# Nanobody design against a Spo0A domain-containing protein

The target is the sporulation initiation factor Spo0A C-terminal domain-containing protein of a Clostridiaceae bacterium.

Target sequence, possibly a single domain: METRNREGLILIYACEFGLSLYKGTKYIRLILKHYMENGDFESAAGCKRAVSAAAKEAGIDTGNLKRGVLYSLRKNWAYGSAAAWKHYTGWEGAELPDKDAAIRLLCENYPAFEEKYTNGARIPSPWG

Starting nanobody, numbered sequentially along the chain: QVQLVESGGGLVQPGGSLRLSCVASGFTISSYIVNWFRQAPGKEREFVAGVFRSDGSGYYADSVKGRFTVSRDDAKNTVYLQMNSLKPEDTGVYYCKRFDWDSDEWLWGQGTQVTVSS

All structures and binding effects here are inferred by computation, not observed in experiments.

## CDR2 and its neighbours

What does p.Ser54Asn do to the binder? Ser54, in CDR2, rests against the target's Glu42 and Ser43 and hydrogen-bonds to its Arg104 and Glu108. The modelled interaction gets much weaker, with no reliable placement of the binder. Asparagine is also polar, but probably too large here. The start remains the best design so far, the base and benchmark for new designs.

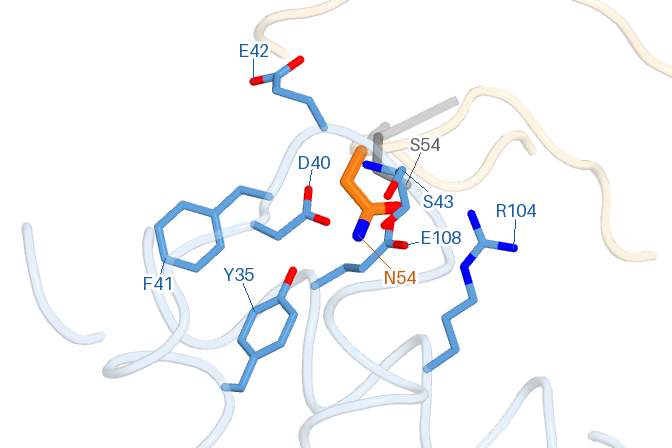
p.Ser54Asn is overlaid on the earlier pose near target Glu42, Ser43, Arg104 and Glu108, with the old side chain gray, the new one orange and target residues blue. Dashes in these pictures mark polar contacts in a single prediction; the text follows the consensus of the predictions, so the two can differ.

How does p.Phe52Ile fare? The binder's Phe52 lies against Ala101, Arg104, Leu105 and Glu108 on a target helix. The modelled interaction becomes far weaker, and the docking is uncertain. Isoleucine is hydrophobic too, but short and branched near the backbone, so it may not reach across this patch.

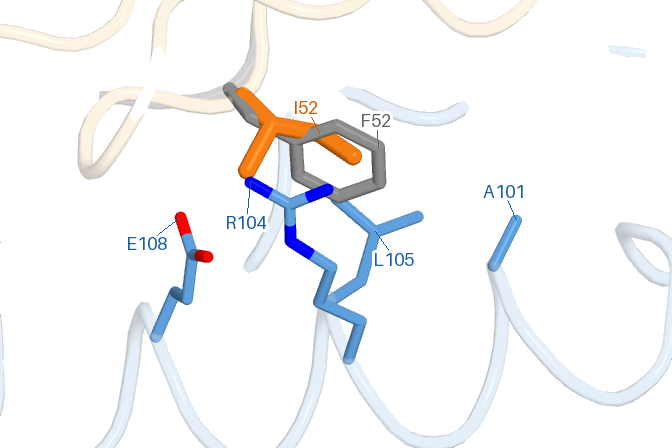
p.Phe52Ile is overlaid on the earlier pose beside target Ala101, Arg104, Leu105 and Glu108.

What about p.Ile33Pro with p.Ser54Gly? Ile33, in CDR1, grazes the target's Thr89 and Asn109, while Ser54 bonds to target Arg104 and Glu108. The pair greatly weakens the modelled interaction and leaves no trustworthy pose. Proline restricts the backbone and glycine removes a hydroxyl, and either could be responsible.

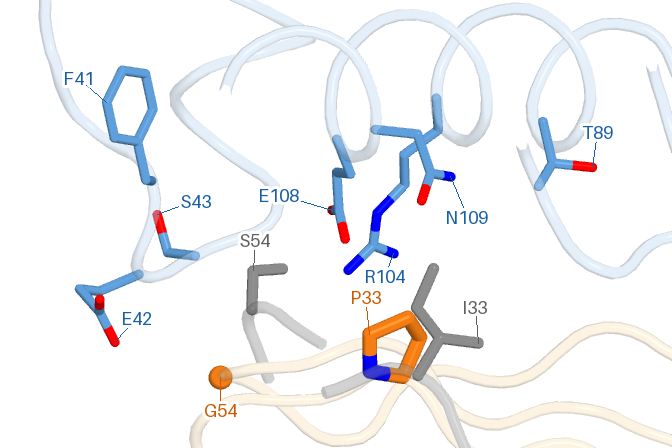
p.Ile33Pro and p.Ser54Gly are overlaid on the earlier pose near target Thr89, Arg104, Glu108 and Asn109.

What follows from p.Phe52Tyr and p.Tyr59Lys together? Phe52 covers the helical patch, and binder Tyr59 contacts the target's Trp91 and Leu105 while hydrogen-bonding to its Thr89 backbone. The modelled interaction is much weaker, with the binder's position unresolved. Both substitutions add polarity against largely hydrophobic surfaces, a plausible cost.

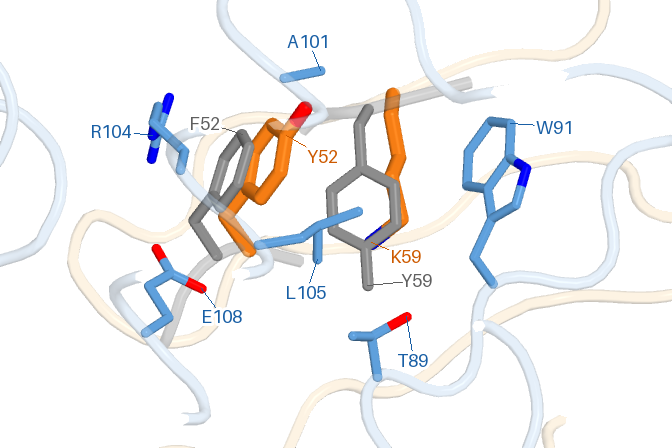
p.Phe52Tyr and p.Tyr59Lys appear with target Thr89, Trp91, Arg104 and Leu105.

## CDR3 and the polar contacts of CDR2

Does p.Phe99Leu change anything? In CDR3, Phe99 leans on the target's His87. The modelled interaction stays about the same, and the substitution is not kept. Leucine only brushes target Lys86, His87, Thr89 and Gly90, but binder Asp102 gains a salt bridge to target Lys116, perhaps offsetting the looser packing.

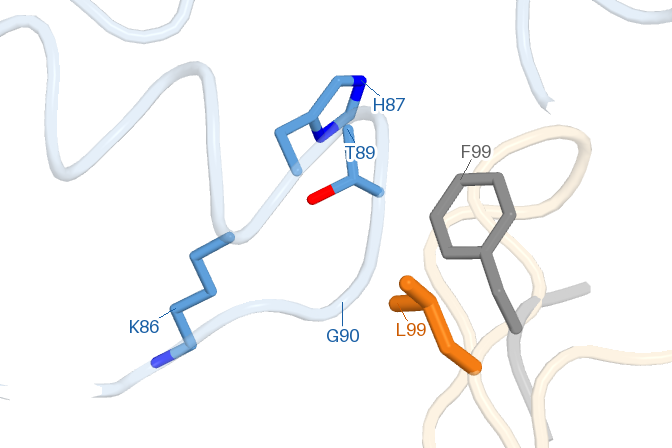
p.Phe99Leu is shown with target Lys86, His87, Thr89 and Gly90.

What happens with p.Ser57Trp and p.Lys97Met? Ser57 in CDR2 hydrogen-bonds to target Arg104, and Lys97 in CDR3 forms a salt bridge with target Glu92. The modelled interaction gets far weaker, and no dependable pose emerges. Tryptophan may crowd the arginine, and methionine cannot pair with a charge, but their effects are not separated.

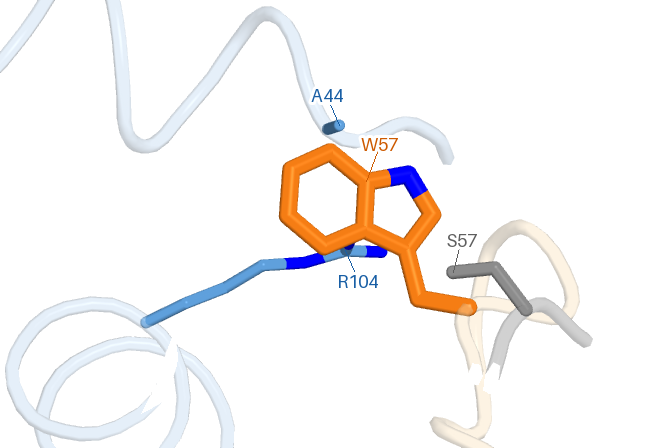
p.Ser57Trp is overlaid on the earlier pose beside target Ala44 and Arg104.

What is the effect of p.Arg53His? The binder's Arg53 hydrogen-bonds with target Glu108, using backbone atoms on both sides. The modelled interaction weakens sharply, leaving the placement in doubt. Histidine is shorter, stiffer and mostly uncharged, which may suit this acidic neighbour less well.

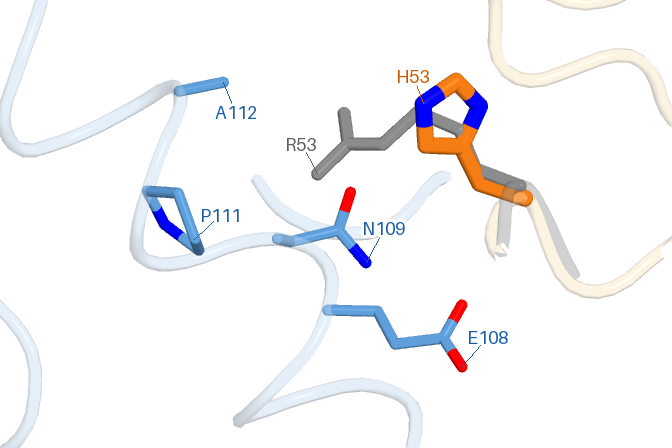
p.Arg53His is drawn beside target Glu108, Asn109, Pro111 and Ala112.

How do p.Phe52Tyr, p.Ser54Asn and p.Phe99Gln behave together? The original residues touch the target's helical patch, its Arg104 and Glu108, and its His87, respectively. The modelled interaction gets weaker, again without a credible pose. Asn54 is a likely contributor, though the contacts cannot explain why the loss is smaller than with Asn54 alone.

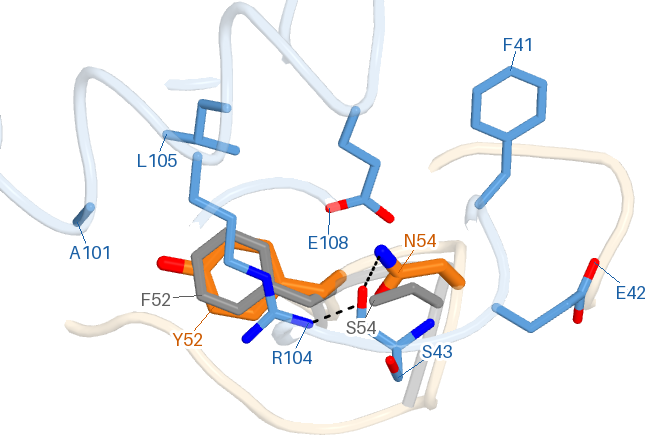
p.Phe52Tyr and p.Ser54Asn appear with target Glu42, Ser43, Arg104, Leu105 and Glu108.

What if p.Ser54Asn is paired with p.Asp104Gln? Ser54 bonds to target Arg104 and Glu108, while the binder's Asp104, in CDR3, only skims target His87 and Lys116. The result is a much weaker modelled interaction and an unsettled pose. Asn54 alone does similar damage, so little can be said about the glutamine.

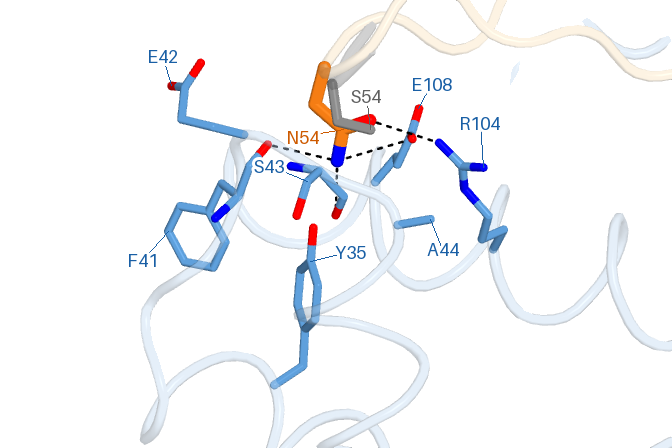
p.Ser54Asn is shown among target Glu42, Ser43, Arg104 and Glu108.

Where do p.Phe52Tyr, p.Arg53Tyr and p.Ser57Trp lead? These CDR2 positions meet the target's helical patch, Glu108 and Arg104, respectively. The modelled interaction becomes far weaker, with no convincing docking. So many large rings may overcrowd the loop, though none is tested alone.

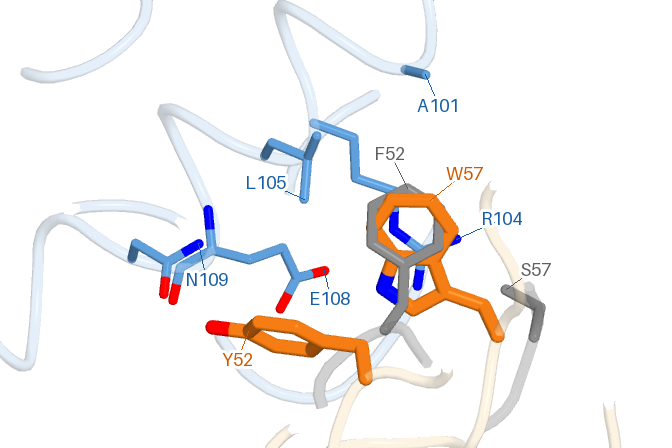
p.Phe52Tyr and p.Ser57Trp are drawn with target Ala101, Arg104, Leu105 and Glu108.

And the smaller side chains of p.Arg53Ser and p.Ser57Gly? Arg53 bonds to target Glu108, and Ser57 to target Arg104. The modelled interaction gets much weaker and the pose is unreliable. Losing a positive charge, losing a hydroxyl or loosening the loop could each contribute. The start is still the best design so far.

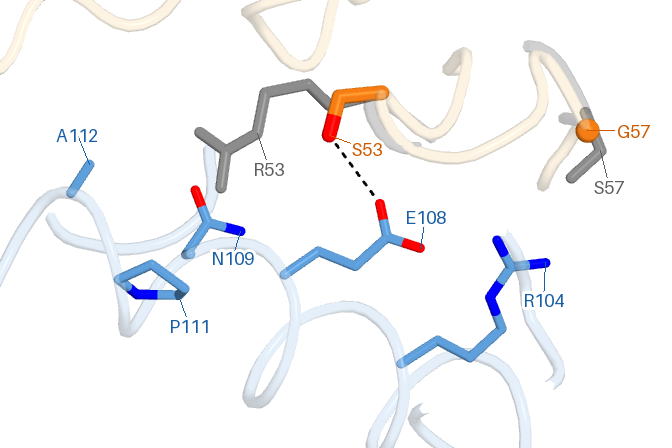
p.Arg53Ser and p.Ser57Gly appear beside target Arg104, Glu108 and Asn109.

## Around the target's His87 and Glu108

What do p.Phe99Trp and p.Trp106Gln do in CDR3? Phe99 rests on target His87, and Trp106 on target Gly90. The modelled interaction gets stronger, making this the best design so far. Trp99 spreads over target His87, Tyr88 and Gly90, while Gln106 just brushes target Lys86.

Elsewhere, binder Phe47 reaches target Gly93, Asp102 forms a salt bridge with target Lys116, and Ser54 loses its backbone hydrogen bond to target Glu108. The broader ring at 99 may drive the gain, but neither substitution is isolated.

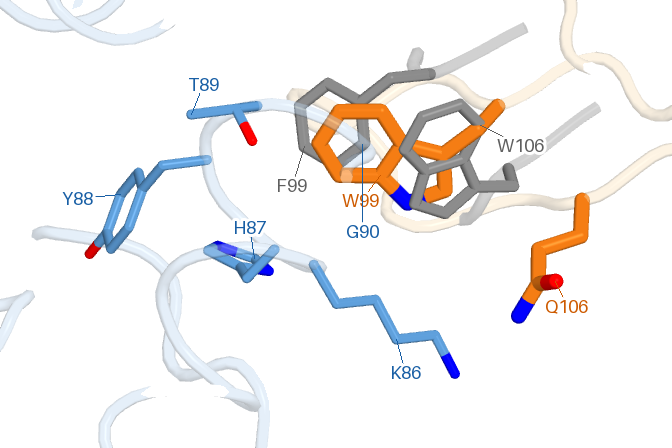
p.Phe99Trp and p.Trp106Gln are shown with target Lys86, His87, Tyr88 and Gly90.

How does p.Arg53Lys compare on this background? Arg53 now makes only glancing contact with target Glu108. The modelled interaction strengthens, and this becomes the best design so far. Lysine's contact is just as light, but binder Phe52 gains packing against Glu108. A slimmer side chain that keeps the charge may let the loop settle, although its own contacts explain little.

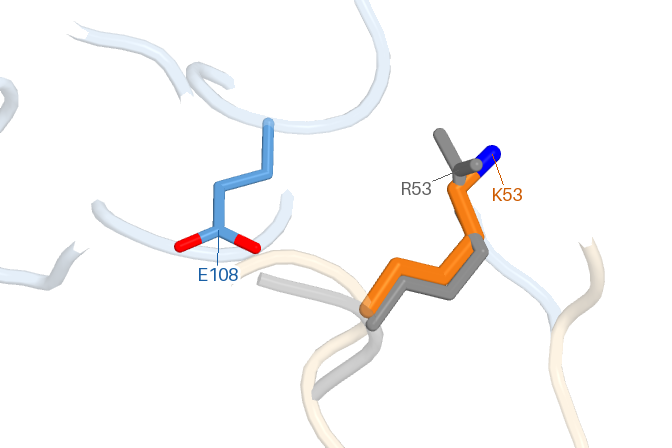
p.Arg53Lys is drawn beside target Glu108.

## The target's Ala101 to Lys116 stretch

What comes of p.Phe52Met? Phe52 spans the target's Ala101, Arg104, Leu105 and Glu108. The modelled interaction gets weaker, so phenylalanine stays. Methionine holds the rest of the patch but misses Glu108, suggesting that the flexible chain covers less surface than the ring in this setting.

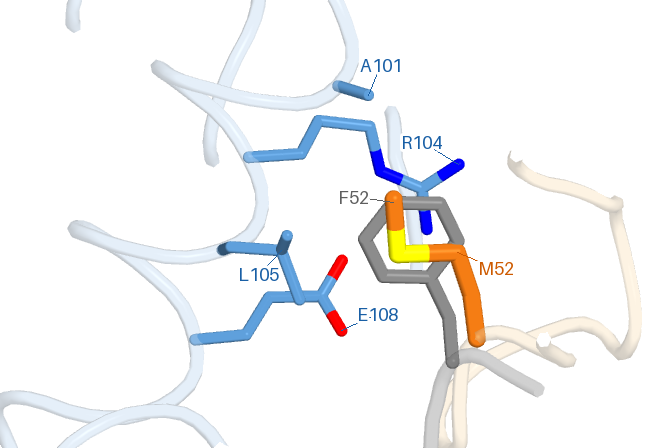
p.Phe52Met is shown against target Ala101, Arg104, Leu105 and Glu108.

What about p.Ser54His? Ser54 still nestles against target Glu42 and Ser43 and bonds to Arg104 and Glu108. The modelled interaction is far weaker, and the binder cannot be placed with confidence. Like asparagine, histidine can form hydrogen bonds but probably lacks room.

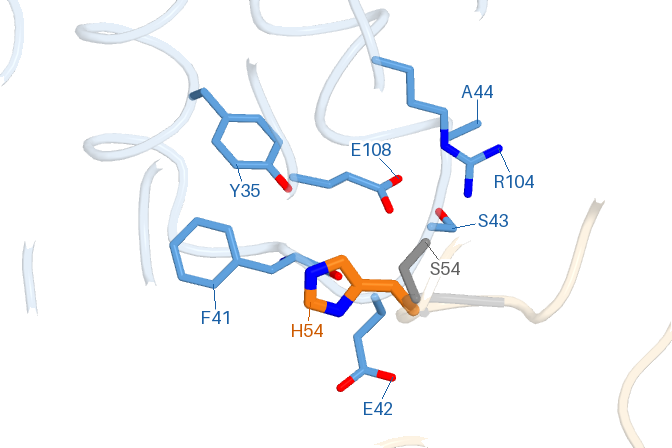
p.Ser54His appears among target Glu42, Ser43, Arg104 and Glu108.

Does p.Asp102Tyr matter? The binder's Asp102 lies against target Lys116 and forms a salt bridge with it. The modelled interaction is essentially unchanged, and the substitution is not carried forward. Tyrosine contacts target Lys116 and Ala121, so added packing may balance the lost charge pair.

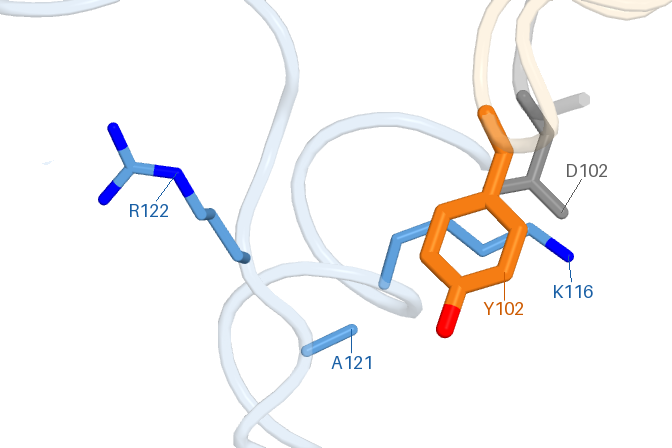
p.Asp102Tyr is drawn with target Lys116, Ala121 and Arg122.

What happens when p.Phe52Met, p.Asp102Pro and p.Glu105Thr are combined? Phe52 covers the helical patch, Asp102 pairs with target Lys116, and the binder's Glu105, in CDR3, has no lasting target contact. The modelled interaction gets stronger, and all three are kept.

Met52 now covers the patch including Glu108, and Pro102 hydrogen-bonds to target Lys116 through its backbone. Thr105 makes no steady contact, and binder Phe47 loses target Gly93. Since Met52 alone weakens the modelled interaction, the gain probably depends on the CDR3 substitutions, perhaps through proline stiffening the loop.

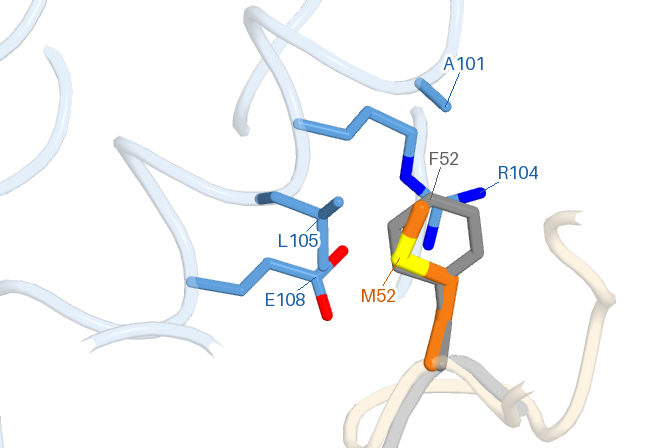
p.Phe52Met is shown beside target Ala101, Arg104, Leu105 and Glu108.

## What this target wants from a binder

The best design overall carries p.Phe52Met, p.Arg53Lys, p.Phe99Trp, p.Asp102Pro, p.Glu105Thr and p.Trp106Gln. Its modelled interaction is much stronger than that of the start, and its predicted interface is moderately confident.

Final sequence: QVQLVESGGGLVQPGGSLRLSCVASGFTISSYIVNWFRQAPGKEREFVAGVMKSDGSGYYADSVKGRFTVSRDDAKNTVYLQMNSLKPEDTGVYYCKRWDWPSDTQLWGQGTQVTVSS

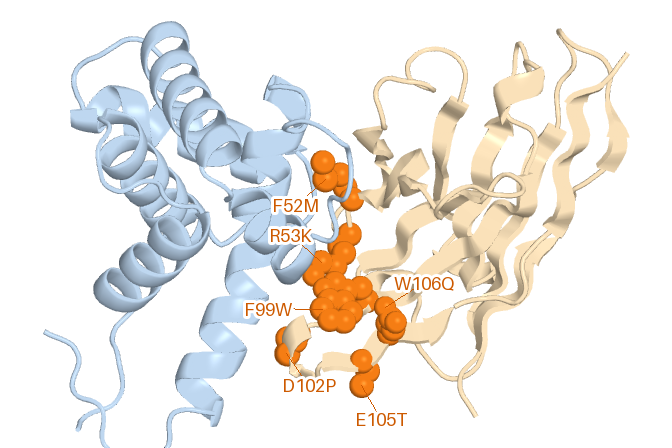
The final complex has the target in pale blue, the binder in pale orange and the side chains that differ from the start as orange spheres.

In CDR2, the predictions favor a small serine at 54 between target Arg104 and Glu108, with binder Asp55 and Ser57 also engaging Arg104. Position 53 suits a flexible positive side chain, preferably lysine. Position 52 needs a hydrophobic group that spans the helical patch: phenylalanine, or methionine alongside the final CDR3. Tyr59 adds packing on target Trp91 and Leu105.

In CDR3, they favor Trp99, which in the final design hydrogen-bonds to the target's His87 backbone, together with Gln106. Position 102 does not need a charge. Binder Trp101, never varied, packs broadly from target His87 and Tyr88 to Lys116 and Tyr117.

Around target Gly90 to Glu92, the final model retains binder Asn35's hydrogen bond, the packing of framework Phe37 and Phe47, and Lys97's salt bridge. Binder Lys65 pairs with target Asp98, while binder Asp62 sits near target Glu95, a possible repulsion that remains untested.

The predictions argue against larger side chains at 54, isoleucine at 52 and histidine at 53. Tyrosine at 52 and replacements at 33, 57, 59 and 97 warrant caution, but they fare poorly only in combinations and are never tested alone.